A minibinder against a Holliday junction resolvase from Phycisphaerae

The starting design was a helical minibinder of 86 residues, set against a Holliday junction resolvase from Phycisphaerae, possibly a single domain of it. All structures were computer models of the complex, and all outcomes were predictions drawn from them rather than measurements.

Target: MGPRSKEAIHYEAAFEALLRQKGLPYIAVDEAKKALFSGAKLKSFDFVVYRPEGKNLLVDVKGRKLPAGKGGSLQNWVTREDIDDLRQWQDIFGDGFTAMFLFMYYWPGTPETAPLSEMFSHGEKWYGMLGISVVDYREHMKNRSEAWGTVSLPMADFRRLAKPFEEWL

Starting design: HIDPELLAALEEFFSKAGLPFSEELGEAIQEAGVTADEVKLILSSPEYVSKAGEEVRKEYEKGSSLEEIADAFFEQVNPVIDAANR

This is the structural model for those sequences.
Amino acid sequence: MGPRSKEAIHYEAAFEALLRQKGLPYIAVDEAKKALFSGAKLKSFDFVVYRPEGKNLLVDVKGRKLPAGKGGSLQNWVTREDIDDLRQWQDIFGDGFTAMFLFMYYWPGTPETAPLSEMFSHGEKWYGMLGISVVDYREHMKNRSEAWGTVSLPMADFRRLAKPFEEWL
Amino acid sequence: HIDPELLAALEEFFSKAGLPFSEELGEAIQEAGVTADEVKLILSSPEYVSKAGEEVRKEYEKGSSLEEIADAFFEQVNPVIDAANR
């Protein structure tokens, strides 16, 4: 078994469960099938979500465990590669699609102590979901970590630009 | 009152990263919500240990409190999970 474990995979499963519960048409993108978008060595996004009206969504899920105890900040970082690759996917898919990061905040405590007001339950875990377009993200990002190659949003910008996933539907 | 599996994994991490460690720090890390399995994931790759170690080392160089160092360690869990998911 590679370094991926239960700690890494539950976020995508929870998001897929939400899509099924809401009856939204979607495609879960398999990493092995990224070659079908020929000519590009791009990191795959995770889901295509189809909406009855408005633009369809290219969703890159970013799982973030929340700290136990009193409220820590909502970690909103991504890698520079995440941004570059997701922007290229948006260009490839074209005008009918909006590419976005979906932050899945895993709360390891009880629902009564959760720091976010709207939580989704799957597999005895609780998740808050905030999405932001790659365009808005790139416009406001700042350097975060050279070691991890990451950027992040100032919290004021994140609070203003990120929206609960329900608002993207 | 620290989980023995977590304590052992943390001792290994801080030894490999070349950073000071104490049981008091281990307790703070546990209180932040870090599990033994998460530390074992960090330990699964020298690259993860090196990158997480670099971030935690910055807190020691600043003279941060024990709680601040524990929080910095917690913050390494998510990037490791992201990297492992690639």
């Amino acid at each position: 078994m590679g370094p991926r474990s239960k700690e890494a995979i539950h976020y995508e499963a929870a998001f897929e469960a939400l899509l099924r519960q809401k009856g939204l048409p979607y495609i879960a993108v398999d990493e092995a099938k990224k070659a079908l978008f020929s000519g590009a060595k791009l990191k795959s996004f995770d889901f295509v979500v189809y909406r009855p009206e408005g633009k369809n969504l290219l969703v890159d899920v970013k799982g973030r465990k929340l700290p136990a105890g009193k409220g820590g900040s909502l970690q909103n970082w991504v890698t520079r590669e995440d941004i570059d690759d997701l922007r290229q996917w948006q260009d490839i898919f074209g005008d009918g699609f909006t590419a976005m990061f979906l932050f899945m905040y895993y709360w390891p405590g009880t629902p009564e102590t959760a720091p976010l007001s709207e939580m989704f339950s799957h597999g005895e875990k609780w998740y808050g979901m905030l999405g932001i377009s790659v365009v808005d993200y790139r416009e406001h990002m700042k350097n975060r970590s050279e070691a991890w190659g990451t950027v992040s949003l100032p919290m004021a910008d994140f609070r203003r630009l990120a929206k609960p996933f329900e608002e993207w539907l | 009152h620290i989980d023995p599996e977590l304590l052992a994994a943390l001792e290994e991490f801080f030894s490999k990263a070349g950073l000071p460690f104490s049981e008091e720090l281990g307790e703070a890390i546990q209180e932040a919500g870090v599990t033994a399995d998460e530390v074992k994931l960090i330990l699964s790759s020298p690259e993860y240990v090196s990158k997480a170690g670099e971030e935690v080392r910055k807190e020691y160089e600043k003279g941060s409190s024990l709680e601040e160092i524990a929080d910095a360690f917690f913050e390494q869990v998510n990037p490791v999970i992201d990297a492992a998911n690639r």

The binder's fifth helix made most of the contact. Its F74 lay on target K65, L66 and P67, and N78 sat against target R64, K65 and Q75. Binder P79 rested on the target's W77 and W148, V80 on W148, and I81 on E7 and A8, while binder D82 formed a salt bridge with target R64. From the fourth helix, K51 lay on target A147 and W148, and E55 hydrogen-bonded to target S145. Binder A32, G33 and E38 met the target at A68 and K65.

Each round made one or more swaps in the binder and was compared with the reference, the best design up to that point.

In round 1, I69L/F74N appeared to impair predicted binding. Binder position 69 had no lasting target contact with either residue. The F74 ring had covered target K65, L66 and P67, whereas the small, polar asparagine only grazed P67, and the salt bridge from binder D82 to target R64 also went. Lost nonpolar cover was the likelier cause, though the swaps were not separated.

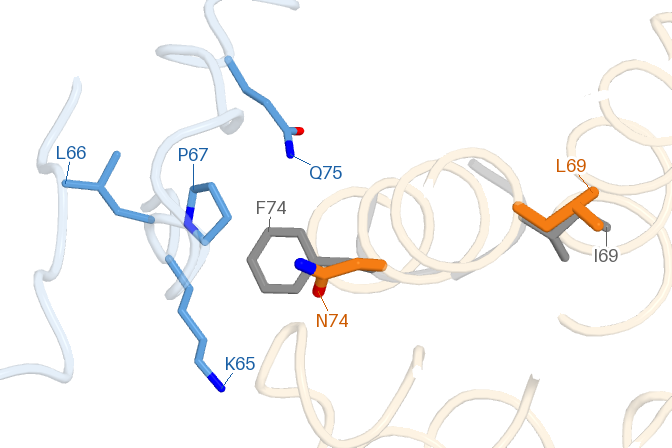
F74N and I69L near target K65, L66, P67 and Q75, with old side chains in gray, new ones in orange and target residues in blue. Dashes in these pictures mark polar contacts in a single prediction; the text follows the consensus of the predictions, so the two can differ.

Round 2 tried A32V/A83G, and its modelled hold on the target was looser than the reference's. Valine kept the backbone hydrogen bond from binder position 32 to target A68. Glycine gave up A83's faint touch on target W148 and, being a poor helix former, may have weakened the fifth helix.

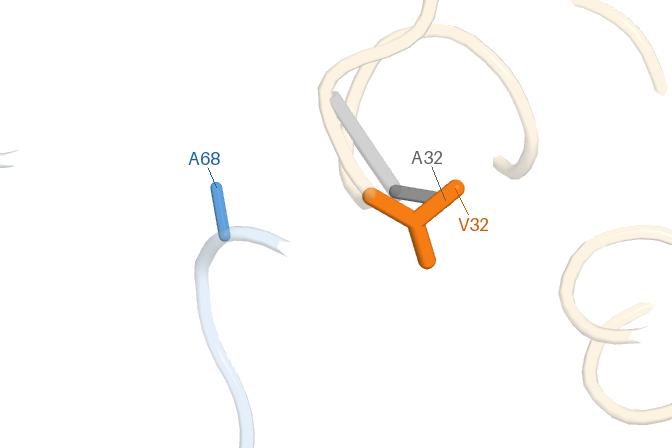
A32V beside target A68.

Round 3 evaluated N78Q, which greatly helped predicted binding. The asparagine had hydrogen-bonded to target Q75 and the K65 backbone. Glutamine, one methylene longer, bonded instead to the backbone of target G63 and lay against R64 and W77. Its added reach and greater liking for helices may both have contributed. N78Q became the reference.

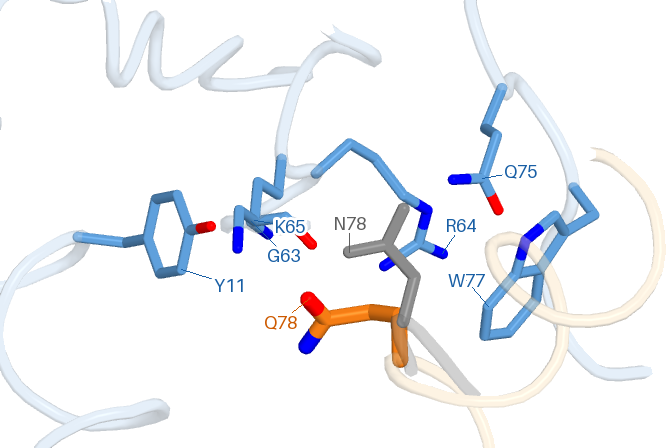
N78Q among target Y11, G63, R64, K65, Q75 and W77.

The round 4 variant, E27K/A72D, was predicted to bind much worse. Neither position held a steady target contact before or after. Farther along, binder I81 left target E7 and A8, and N85 left target R4. That suggested an indirect change in how the helix sat, but the contacts did not reveal its cause.

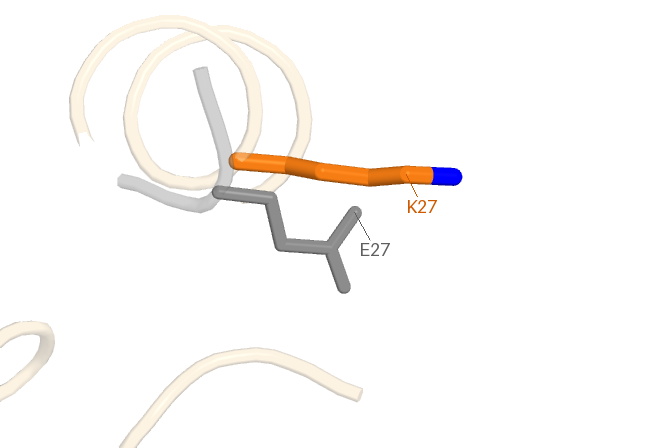
E27K, with no target residue close enough to be drawn.

P79M, in round 5, was a likely setback in the model. Methionine kept proline's contacts with target W77 and W148 and added R144, which also gained a salt bridge from binder E75. Meanwhile binder Q78 moved from target G63, R64 and W77 to K65. The longer side chain may have fitted poorly among its existing neighbours, despite touching more of the target.

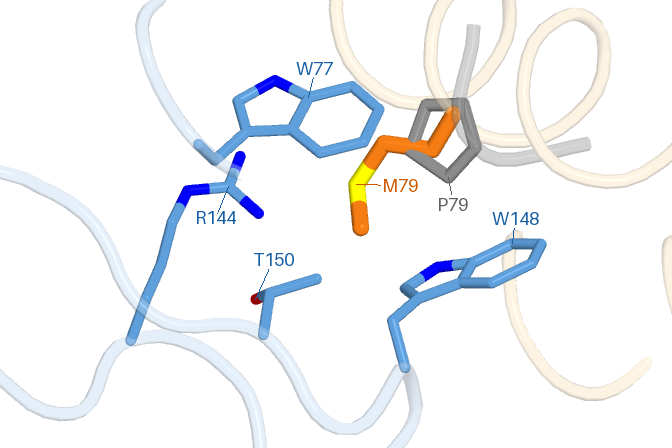
P79M with target W77, R144, W148 and T150.

In round 6, F74L/V80A appeared to impair predicted binding severely. Leucine reached only target P67, leaving K65 and L66, and alanine barely met target W148, where valine had rested. Both swaps removed nonpolar bulk, so neither could be blamed alone. As in round 1, however, replacing F74 shrank the contact with that target stretch.

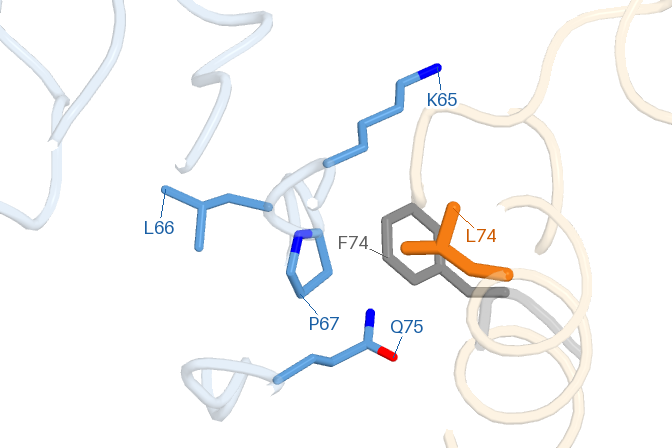
F74L against target K65, L66, P67 and Q75.

Round 7 took A72D alone, and its computed grip was far looser than the reference's. Binder position 72 still made no steady target contact, but Q78 lost target G63 and R64, and binder D82 came close to the like-charged target D82. This swap was enough to produce a loss of the size seen in round 4. Aspartate may have unsettled the helix or placed a charge where it was poorly accommodated.

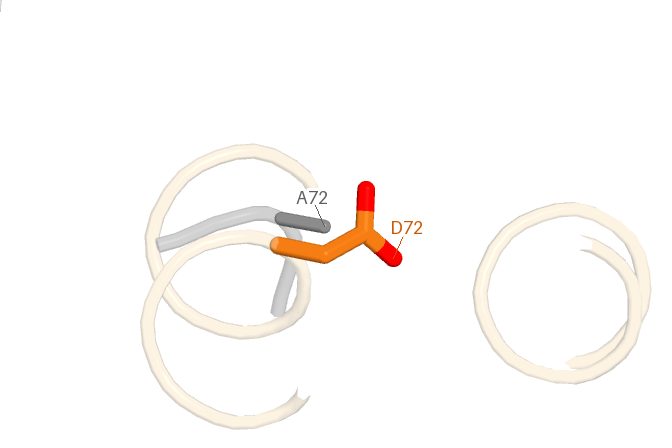
A72D, with no target residue near enough to be shown.

Round 8 evaluated P79M/V80A, which helped predicted binding. M79 lay across target W77, W148 and T150, and A80 stayed against W148. Binder Y48 joined them on W148, and E75 gained target W77 and a salt bridge to R144, although Q78 lost G63, R64 and W77. Since P79M alone had been a setback, the smaller neighbour plausibly gave methionine room to settle. Both swaps joined N78Q in the reference.

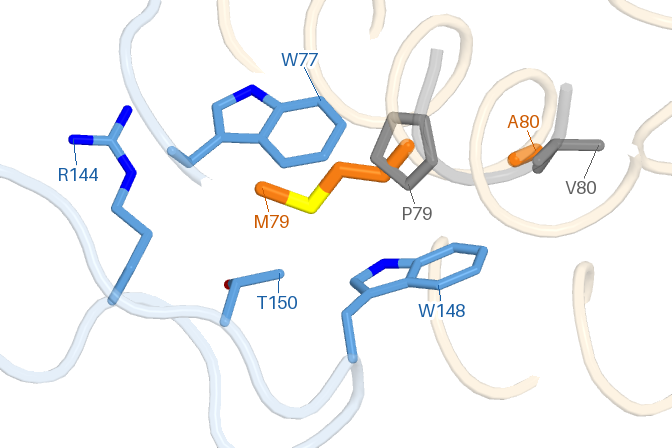
P79M and V80A with target W77, R144, W148 and T150.

Round 9 returned to A32V/A83G on this new background, and the variant was predicted to bind worse. The backbone bond to target A68 survived, but glycine removed A83's contact with target W148. Binder A80 also left W148, M79 traded target T150 for R144, and E75 left W77. The disturbance centred on the fifth helix, again casting suspicion on the glycine.

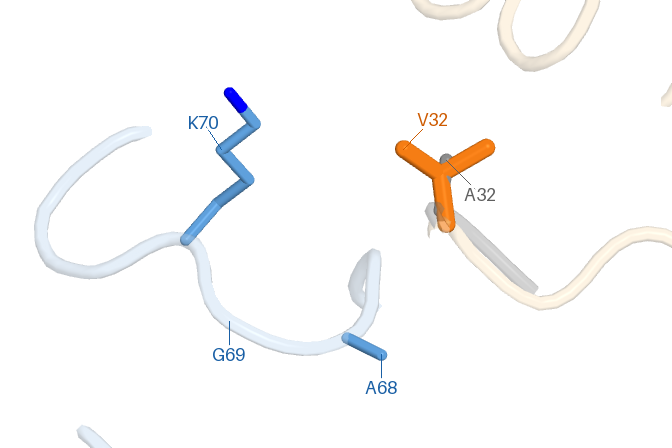
A32V next to target A68, G69 and K70.

A80F/I81P, in round 10, was likely a major setback for binding. Phenylalanine still touched target W148, but proline lost I81's contact with target E7, and binder R86 lost its hydrogen bond to target T79. Proline cannot donate a backbone hydrogen bond and may have distorted the helix here. The large ring might also have crowded M79.

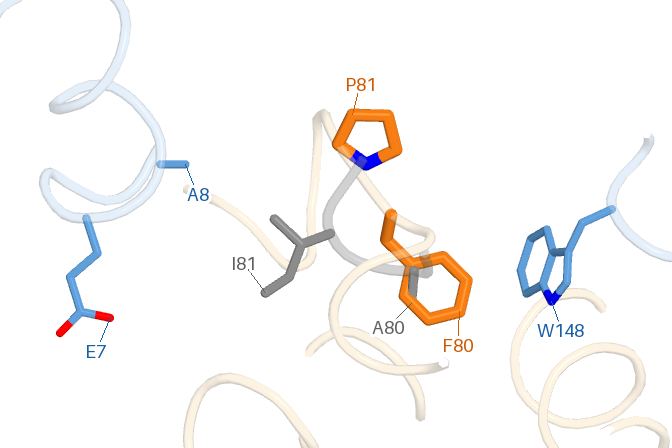
A80F and I81P facing target E7, A8 and W148.

In round 11, K51V/E55Y appeared to weaken predicted binding sharply. Valine still lay on target A147 and W148, and tyrosine still hydrogen-bonded to target S145, so the local contacts did not explain the drop. Elsewhere, binder E75 left target W77, M79 left T150, and Q78 lost its bond to the K65 backbone. Reshaping the fourth helix's face may have shifted the fifth.

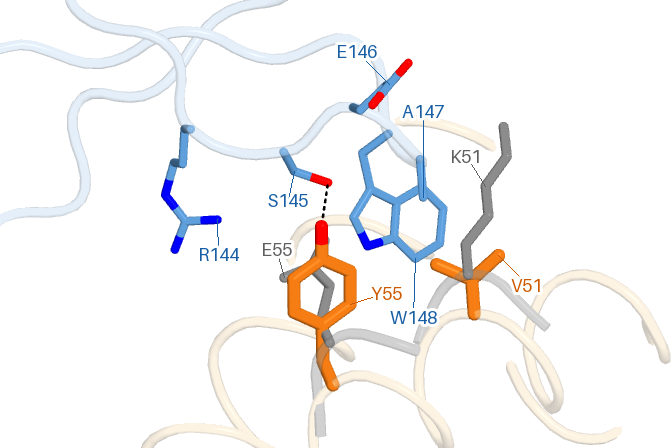
E55Y and K51V along target R144, S145, E146, A147 and W148.

Round 12 tried D71N/A72L, and its modelled hold was firmer than the reference's. Neither old residue had a steady target contact. N71 now brushed target K70, G71 and G72, and L72 brushed target R144. Such light contacts explained little, though leucine suits a helix and could have covered part of the arginine's aliphatic stem. The pair was carried forward together, with the credit undivided.

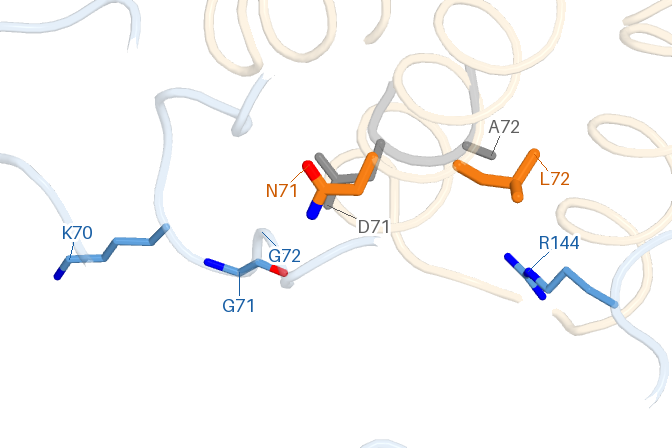
D71N and A72L near target K70, G71, G72 and R144.

Round 13 evaluated L72K/R86K, which badly hurt predicted binding. K72 put a positive charge beside target R144, where leucine had been neutral. K86 kept the salt bridge to target D82 and stayed near the like-charged K43 and K62, but lost arginine's hydrogen bond to target T79. Either swap could have been costly. Together with A72D, the result suggested that binder position 72 disliked charge of either sign.

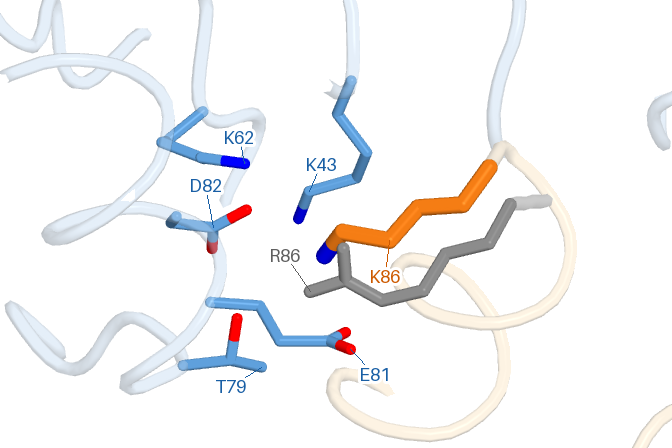
R86K among target K43, K62, T79, E81 and D82.

The round 14 variant, E31V, was predicted to bind about as well as the reference. Binder position 31 hydrogen-bonded to target G69 through the backbone, which valine did equally well, so the glutamate side chain seemed dispensable. New contacts from binder E67 and N71 to target K70 brought no clear gain, and the reference stayed.

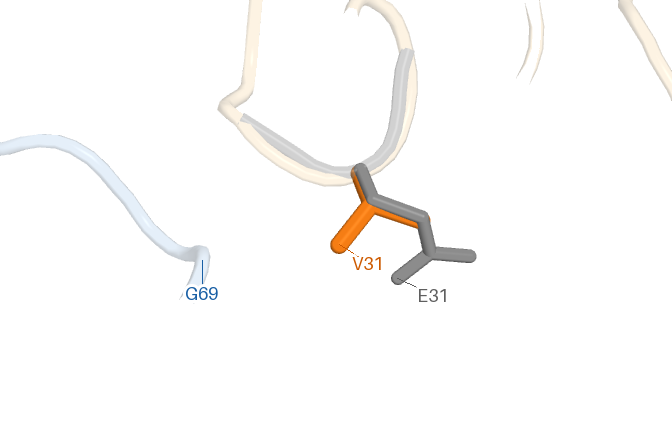
E31V beside target G69.

A32V/M79H, in round 15, was likely a wash for binding. V32 kept the backbone bond to target A68. Histidine covered target W77, W148 and T150 as methionine had and added a hydrogen bond to T150, while binder A80 slipped off W148. The new bond may only have repaid the cost of burying a polar ring. Valine's apparent harmlessness here pointed further toward A83G in rounds 2 and 9.

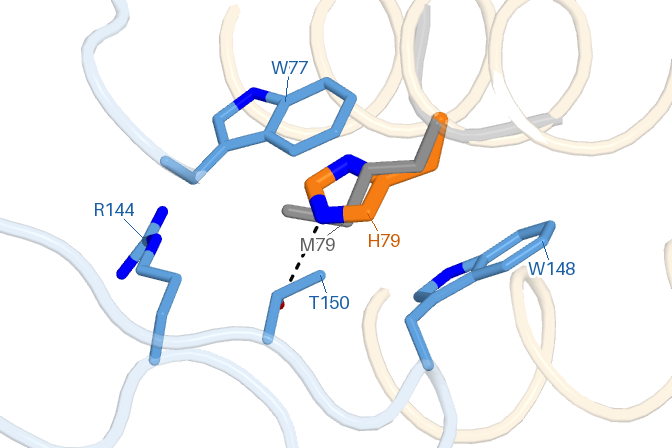
M79H with target W77, R144, W148 and T150.

In round 16, A32R/A80N appeared to impair predicted binding heavily. R32 retained the backbone bond to target A68, and N80 touched target W148. However, binder Y48 left W148, E75 left target W77, and M79 left T150. A larger, polar side chain at position 80 may have disrupted the fit around the tryptophans, though arginine near the target's lysine-bearing loop could also have contributed.

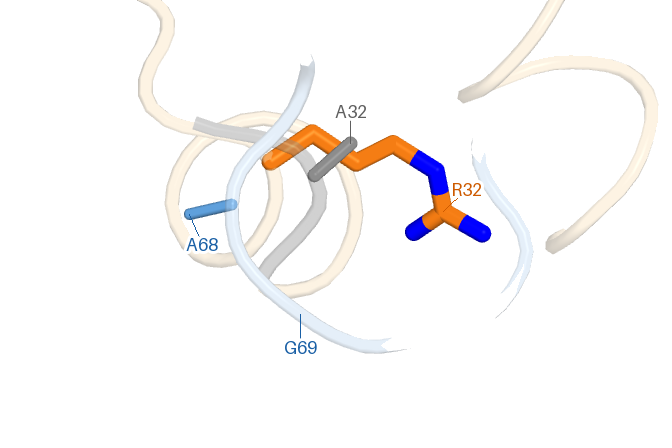
A32R near target A68 and G69.

Round 17 tried E31A/M79I, and its computed hold was neither firmer nor looser than the reference's. Alanine preserved the backbone bond to target G69. Isoleucine lay on target W77 and W148 without reaching T150, and binder A80 left W148, while N85 gained a hydrogen bond to the backbone of target S5. On this background, covering both tryptophans seemed to matter more than reaching T150.

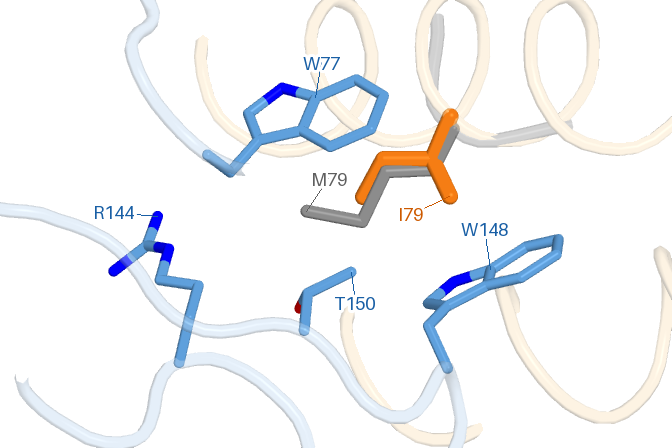
M79I against target W77, R144, W148 and T150.

Round 18 evaluated Y48L/F73M, which hurt predicted binding. Leucine still met target W148, and binder position 73 had no steady target contact with either residue. Binder E75, M79 and A80 lost target W77, T150 and W148, respectively. Removing the aromatic rings may have cost cover on W148 or support within the binder, and the round could not distinguish these.

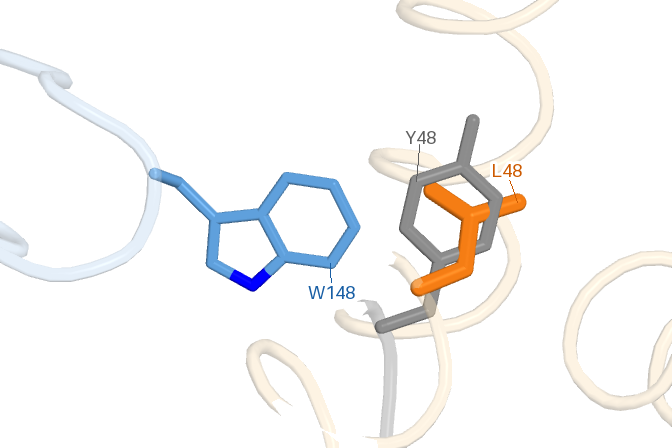
Y48L beside target W148.

The best design overall was the round 12 reference, D71N/A72L/N78Q/P79M/V80A. It was predicted to bind far better than the start, and its interface was modelled with confidence.

Final design: HIDPELLAALEEFFSKAGLPFSEELGEAIQEAGVTADEVKLILSSPEYVSKAGEEVRKEYEKGSSLEEIANLFFEQVQMAIDAANR

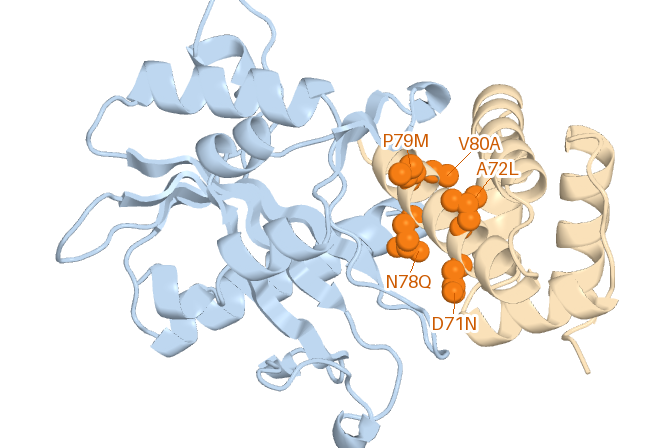
The whole final complex, with the target in pale blue, the binder in pale orange and the side chains that differ from the start as orange spheres.

The predictions favored a binder whose fifth helix fitted closely against target W77 and W148. That meant a fairly bulky residue at binder position 79, where methionine, histidine and isoleucine looked comparable, with a small alanine at 80. Methionine lost ground beside valine, so these positions are best varied together. Binder Y48 and K51 also covered W148, and E75 lay on W77 while pairing with target R144. From round 9 on, every variant predicted to bind worse had lost that contact between E75 and W77.

Along the target's K65 to P67 stretch, the models favored phenylalanine at binder position 74 and glutamine at 78. Glutamine gave the clearest single gain, although its partners shifted and it ended up bonded to the K65 backbone. Uncharged residues were preferred at binder 71 and 72, and the best design kept E55 for target S145, I81 for target E7, and R86 for target T79 and D82. Binder positions 31 and 32 bonded through the backbone and tolerated small nonpolar side chains.

The predictions argued against charge at binder position 72, even though it hardly touched the target. With less certainty, because the swaps came in pairs, they also disfavored proline at 81, glycine at 83, phenylalanine or asparagine at 80, valine and tyrosine at 51 and 55, and loss of the aromatic rings at 48, 73 and 74.